Substitutions in a nanobody designed against an Achromobacter DUF4224 protein

The target was a DUF4224 domain-containing protein from Achromobacter, possibly represented here by a single domain. Its site combined helical surface with adjoining loops. The binder was a 122-residue nanobody, numbered sequentially rather than by an antibody scheme. All structures and outcomes were computed, and none was confirmed by experiment.

Target sequence: MDDPILSDAALKRLTGYTKAAAQQRVLNEYGIPYRVVRKHTIVLVTHVTAWVEGREVPRHSAPNLSAVT

Starting nanobody: QVQLQESGGGLVQAGGSLRLSCAASGNFSRIPNGGWYRQAPGKEREFVASILPPGSTYYADSVKGRFTISRDNAKNTVYLQMNSLKPEDTAVYYCAVRVRKRSSAYGVYRYWGQGTQVTVSS

Predicted starting complex, target first:
């Protein structure tokens, strides 16, 4: 089973930034849903895959944190 | 409005190489990303490669290590270098871009080229 949450390295690669605030601005610009838990930006791999492949990403979906715990 | 002009397709023997180009022109402020897609007869269009504004690239598993996407921002042109071509790469290749309009609340519009045929003989 693959990790459903985007890794820190993948988030840096996707957004081009290391600072959380800058990464979140890029995610908002792209329309990729995320949540902030403590100091971590939680993004689903499936949403990022859809975005980079040019498929639709649900604009109002947030990551389902119950699948993580 | 955006017009896309693909070029570089053709007939090539297996193991050969082709380079596709996609030049974007028209009324837009900037292109947030470019991508290449392909459709073989009787199949759904599938993702091949994309390049994002920071320069990060993404590839379908079937083309990793053989294809390279790149971009020349000054010319608004996206390229696809295709090496080690196989007969299963035979398809119509489409360029697609997402363009951000300055005043759009929802950011981007997607535009497609007309496609260029790539035929790989065995």
């Amino acid at each position: 089973m693959d990790d459903p949450i985007l890794s820190d390295a993948a988030l840096k690669r996707l957004t081009g930034y290391t600072k959380a605030a800058a990464q979140q601005r890029v995610l908002n610009e792209y329309g990729i849903p995320y949540r902030v838990v403590r100091k971590h930006t939680i993004v689903l791999v499936t949403h990022v895959t859809a975005w980079v492949e040019g498929r639709e990403v649900p604009r109002h979906s947030a990551p389902n944190l119950s699948a993580v715990t | 409005q955006v017009q896309l002009q693909e070029s570089g397709g053709g007939l090539v023997q297996a193991g050969g190489s082709l380079r596709l180009s996609c030049a974007a022109s028209g009324n837009f402020s900037r292109i947030p990303n470019g991508g290449w897609y392909r459709q073989a007869p009787g199949k759904e269009r599938e993702f091949v490669a994309s390049i994002l504004p920071p320069g990060s690239t993404y590839y379908a598993d079937s083309v990793k290590g053989r294809f390279t996407i790149s971009r020349d921002n000054a010319k608004n042109t996206v390229y696809l270098q295709m090496n080690s071509l196989k007969p299963e790469d035979t398809a119509v290749y489409y360029c697609a871009v997402r363009v951000r309009k300055r005043s759009s609340a929802y950011g981007v519009y997607r535009y497609w080229g007309q496609g260029t045929q790539v035929t790989v003989s065995s």

Initially, CDR2 lay against target R13, T15, G16, Y30 and V52, while CDR3 reached target E29, W51, G54 and R59. Framework residues Y37 and F47 met target E53. Residues belong to the nanobody unless labelled as the target's. Each design was built from and compared with the current lead, at first the starting nanobody.

Design 1. L52I/R110F changed a CDR2 leucine that grazed target L14, Y30, W51 and V52, and a CDR3 arginine hydrogen-bonded to the backbone of target G54. The pair was expected to reduce affinity sharply. No reliable complex was obtained. Phenylalanine cannot donate that bond, although earlier branching at position 52 may also have mattered.

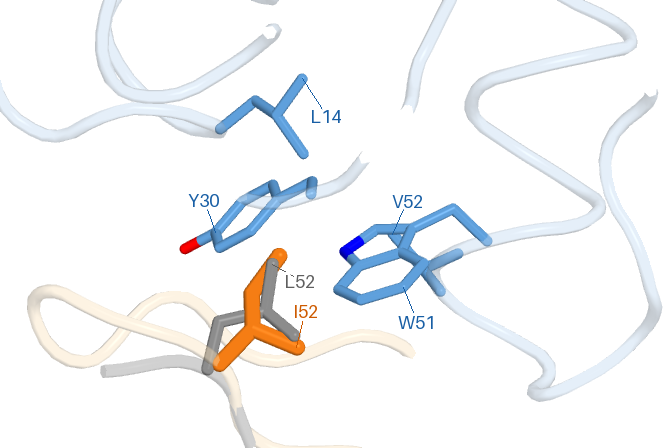
L52I overlaid on the earlier pose near target L14, Y30, W51 and V52, with the old side chain gray, the new one orange and target residues blue. Here and below, any dashes link polar atoms that lie close in one sampled model; the description keeps to bonds found in a majority of the models.

Design 2. P53A/S56A/R100I/Y106L replaced residues touching target Y30, R13, E29 and R59, respectively, with S56 bonded to the backbone. Predicted affinity was essentially unchanged, and the current lead stayed. A56 and I100 kept their packing, A53 and L106 lost steady contact, and T57 and Y58 released target R13. New packing by P32 on target Y30, and by N33 and L52 on target W51, may have compensated.

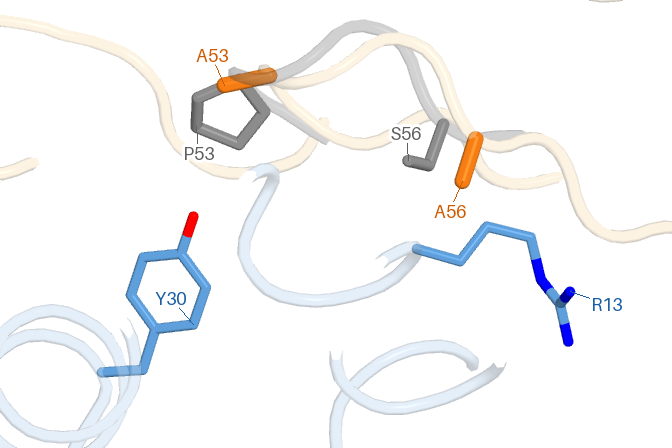
S56A and P53A beside target R13 and Y30.

Design 3. T57E/R110L altered a threonine whose backbone bonded to target R13 and the arginine at target G54. A large predicted loss followed. The binding mode was uncertain. Leucine would forfeit the arginine's hydrogen bond, but the added charge at 57 could not be excluded as a cause.

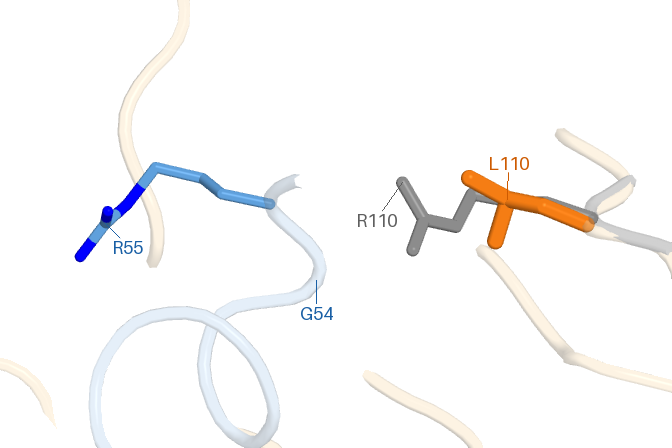
R110L overlaid on the earlier pose near target G54 and R55.

Design 4. S50I/R98M replaced side chains hydrogen-bonded to the backbones of target V52 and W51, respectively. This was expected to reduce affinity greatly, and no dependable pose emerged. Both replacements were nonpolar, and isoleucine may have crowded a space suited to serine.

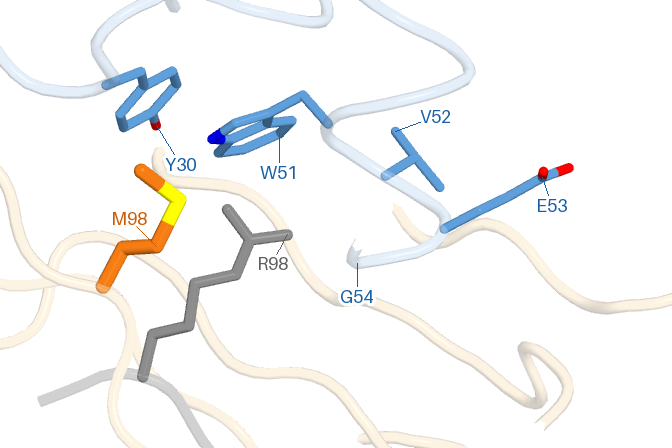
R98M near target Y30, W51, V52, E53 and G54.

Design 5. T57D/R98I changed the threonine beside target R13 and the arginine packed against target W51. The predicted loss was large. With the nanobody not confidently placed, the effect of the acid could not be separated from that of the β-branched isoleucine.

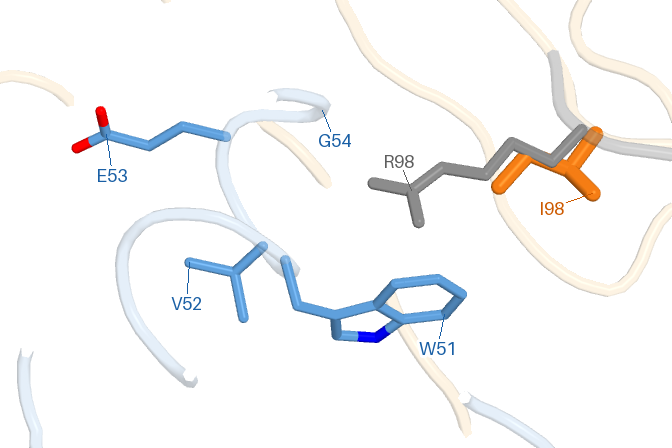
R98I overlaid on the earlier pose near target W51, V52, E53 and G54.

Design 6. P54N/R98N substituted the proline resting on target T15 and G16 and the arginine on target W51. Modelled affinity fell steeply, leaving no credible complex. Asparagine probably offered too little nonpolar surface at one or both positions.

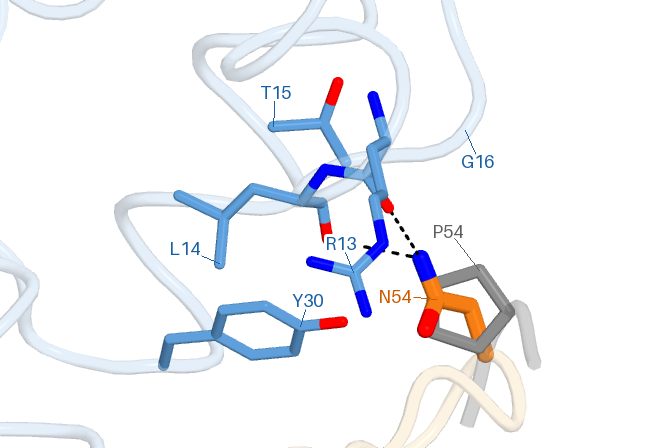
P54N near target R13, L14, T15, G16 and Y30.

Design 7. L52F/P54V/S56D/Y58T reworked CDR2, where L52 lay near target W51, P54 met target T15 and G16, S56 bonded to target R13, and Y58 packed on target R13 and V52. The result was a large predicted loss. No pose was well defined, and four simultaneous changes in shape or charge obscured the cause.

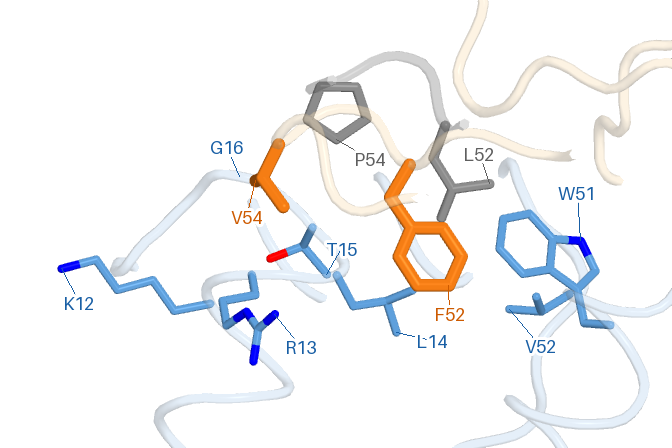
L52F and P54V near target R13, L14, T15, G16, W51 and V52.

Design 8. P32L/R100T/G107R/V108T changed R100, which packed on target E29, and three residues without steady contacts. The set was expected to enhance affinity and became the current lead. L32 in CDR1 now packed on target E29, T100 and T108 only brushed it, and R107 made no lasting contact. N33 also gained packing on target W51. Closer engagement of CDR1 was a plausible explanation, though no substitution was isolated.

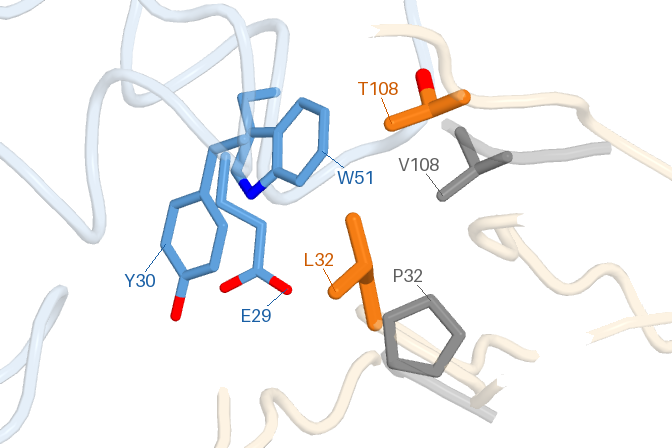
P32L and V108T near target E29, Y30 and W51.

Design 9. L32R/N33L/T57D/Y58M altered L32 on target E29, N33 bonded to the backbone of target W51, T57 at target R13, and Y58 on target R13 and V52. A large loss was predicted, with no trustworthy pose. Removing the hydrogen-bond donor at 33 was one of several possible causes.

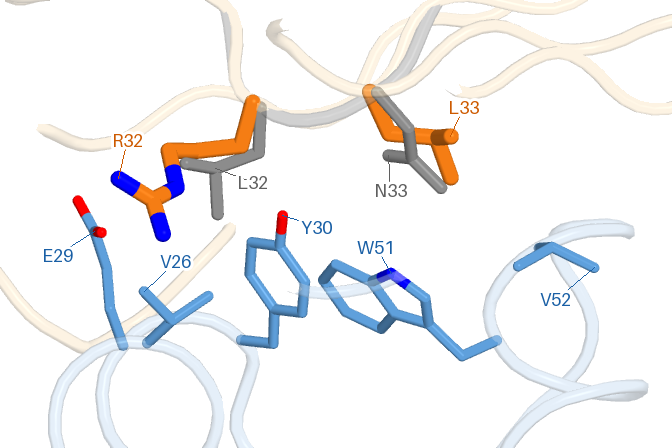
L32R and N33L overlaid on the earlier pose near target E29, Y30, W51 and V52.

Design 10. T57Y/Y58W/R98I/T100I changed two residues at target R13, the arginine on target W51 and a threonine grazing target E29. These were expected to reduce affinity severely. The complex was poorly defined, perhaps because two enlarged neighbours crowded CDR2 or because isoleucine fitted badly at 98.

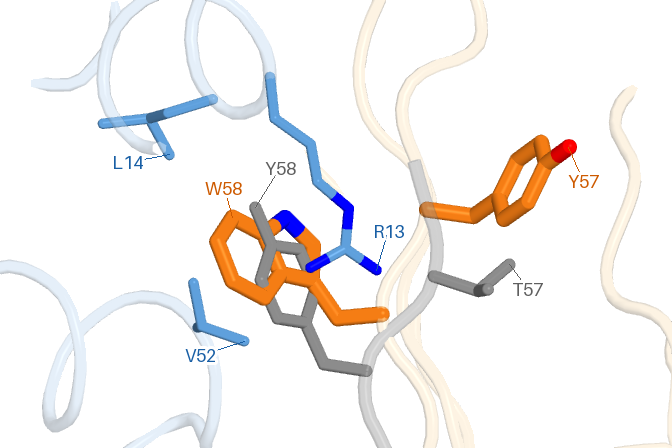
Y58W and T57Y near target R13, L14 and V52.

Design 11. S56I/R98V replaced the serine bonded to target R13 and the arginine packed on target W51. The predicted loss was large. Both new residues packed on the same partners, but the hydrogen bond at 56 disappeared, P54 left target T15 and G16, and L52 left target V52. Since alanine had been tolerated at 56, displacement of CDR2 by the bulkier isoleucine seemed likelier than the missing bond alone.

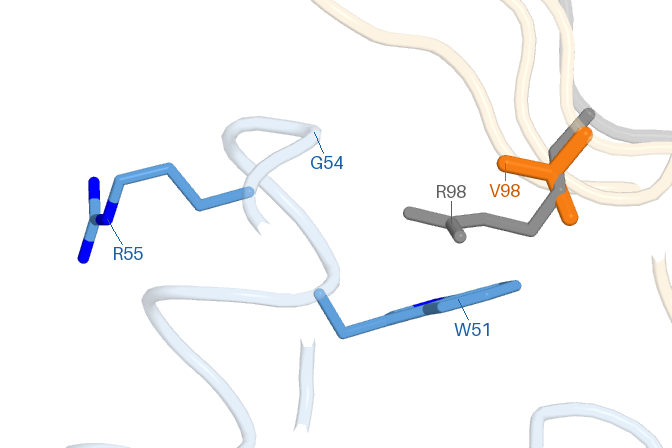
R98V near target W51, G54 and R55.

Design 12. P53G/R98L changed the proline on target Y30 and the arginine on target W51. A predicted gain made this the current lead, with both substitutions carried forward. L98 packed on target W51, while G53 made no steady contact. L52 lost its packing on target V52, and R110 its bond to target G54. Leucine may have suited the indole ring, but the contacts did not explain the gain.

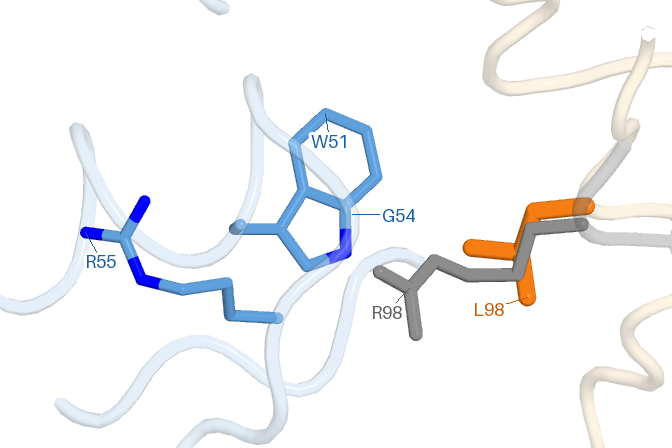
R98L near target W51, G54 and R55.

Design 13. L32P/Y106M restored proline in place of the leucine now touching target E29 and Y30, and replaced a tyrosine lacking steady contact. This was expected to reduce affinity greatly. P32 packed on target Y30 and W51 but not E29, and M106 reached target N28. Together with design 8, this suggested that leucine covered the helix better than proline, although Y106M may have contributed.

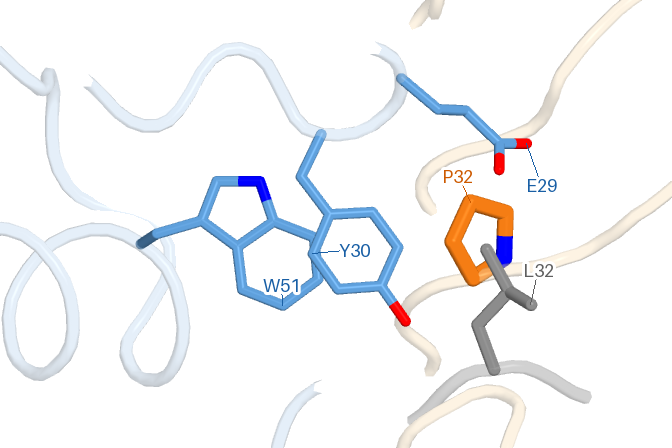
L32P near target E29, Y30 and W51.

Design 14. R30Q/L52M/Y58W/Y106H altered an arginine now salt-bridged to target E29, L52 on target L14 and W51, Y58 on target R13 and V52, and the unengaged Y106. A large predicted loss resulted, with no reliable placement. Neutral glutamine could not keep the salt bridge, but the other substitutions confounded that explanation.

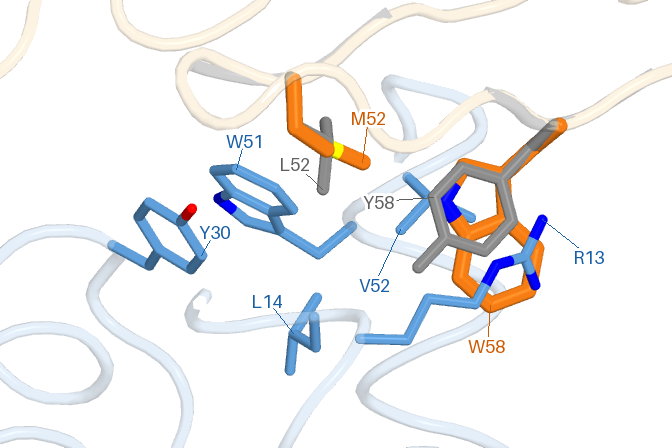
L52M and Y58W overlaid on the earlier pose near target R13, L14, Y30, W51 and V52.

Design 15. L32Y/L98M replaced the leucines on target E29 and Y30 and on target W51, respectively. Expected affinity dropped sharply, and the pose was uncertain. A bulky ring at 32 or a more flexible chain at 98 may have spoiled the fit.

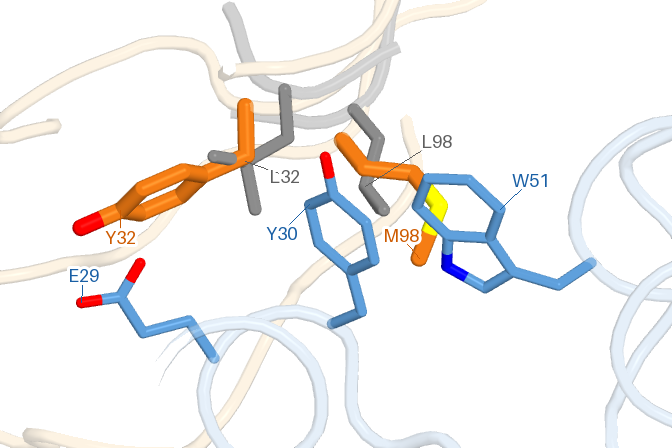
L32Y and L98M near target E29, Y30 and W51.

Design 16. S56T/R110S changed the serine bonded to target R13 and the arginine packed on target G54. The predicted loss was large, and no convincing complex formed. Threonine kept a hydroxyl but added a branch, while serine was probably too short to reach target G54.

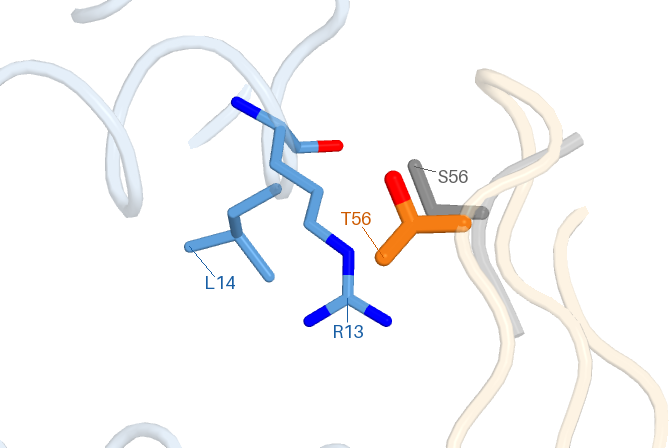
S56T overlaid on the earlier pose near target R13 and L14.

Design 17. R30Y/S50L replaced the arginine paired with target E29 and the serine bonded to the backbone of target V52. The combination was expected to reduce affinity heavily. No secure pose was found, plausibly because one or both polar anchors were needed.

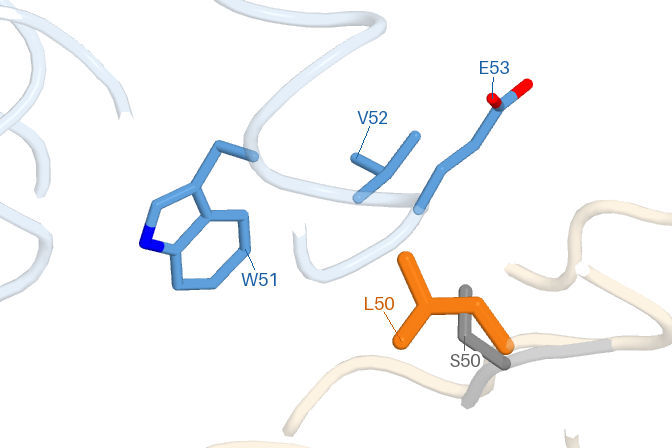
S50L overlaid on the earlier pose near target W51, V52 and E53.

Design 18. N33R/G53P changed the asparagine bonded to target W51 and returned the non-contacting glycine to proline. The outcome was a predicted gain, and this became the current lead. R33 kept the backbone bond and packed on target W51 and V52. P53 and L52 packed on target Y30, and R110 regained its bond to target G54. Arginine's reach and proline's rigidity may both have helped.

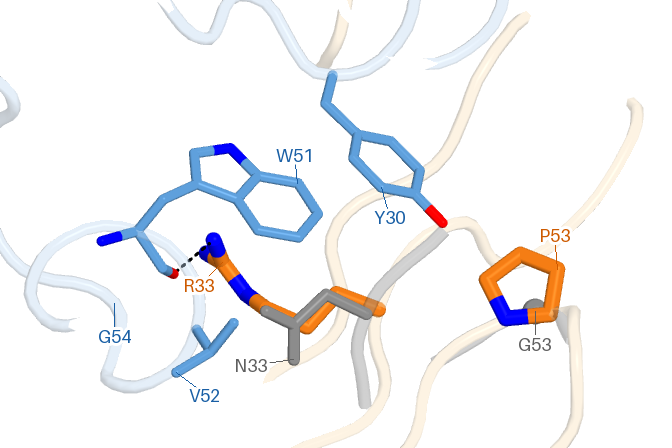
N33R and G53P near target Y30, W51, V52 and G54.

Design 19. Y58F/L98M altered the tyrosine on target V52 and the leucine on target W51. This was expected to reduce affinity, and the current lead was retained. Both contacts persisted and F58 added packing on target R13, so the contacts did not account for the loss.

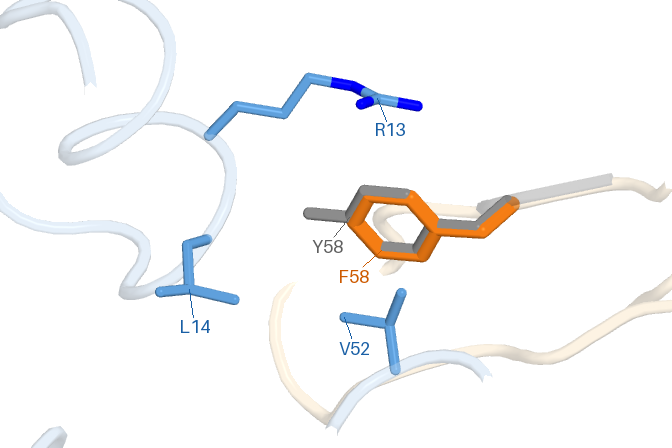
Y58F near target R13, L14 and V52.

Design 18 was the best overall. It carried P32L/N33R/R98L/R100T/G107R/V108T, with a confidently modelled interface and a large predicted gain over the starting nanobody.

Final nanobody: QVQLQESGGGLVQAGGSLRLSCAASGNFSRILRGGWYRQAPGKEREFVASILPPGSTYYADSVKGRFTISRDNAKNTVYLQMNSLKPEDTAVYYCAVLVTKRSSAYRTYRYWGQGTQVTVSS

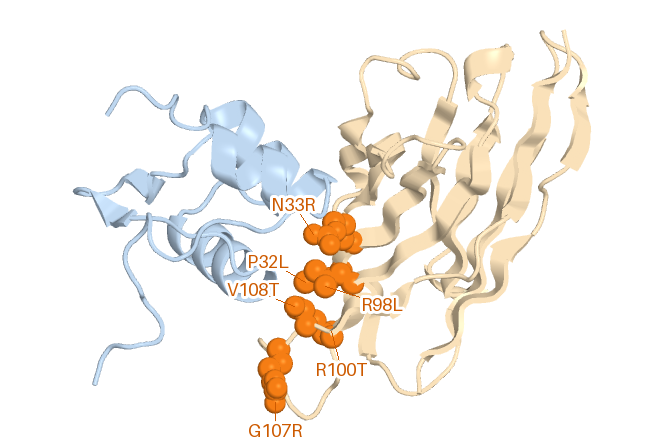
The final complex, with the target pale blue, the nanobody pale orange and side chains differing from the start as orange spheres.

The predictions favored nonpolar packing around target Y30 and W51, supplied by L32, L52, P53 and L98, with P54 on target T15 and G16 and Y58 on target V52. They also favored side chains that hydrogen-bond to the target's backbone: R33 to target W51, S50 to target V52, Y37 to target E53, S56 to target R13 and R110 to target G54. R30 supplied a positive charge opposite target E29. Framework Y37 and F47 were never varied, while positions 53 and 100 tolerated several residues.

The predictions disfavored larger side chains at 50 and 56, β-branched residues or methionine at 98, and replacement of R30, L52, P54, T57, Y58 or R110. Because every design combined substitutions, these preferences remain inferences about individual positions.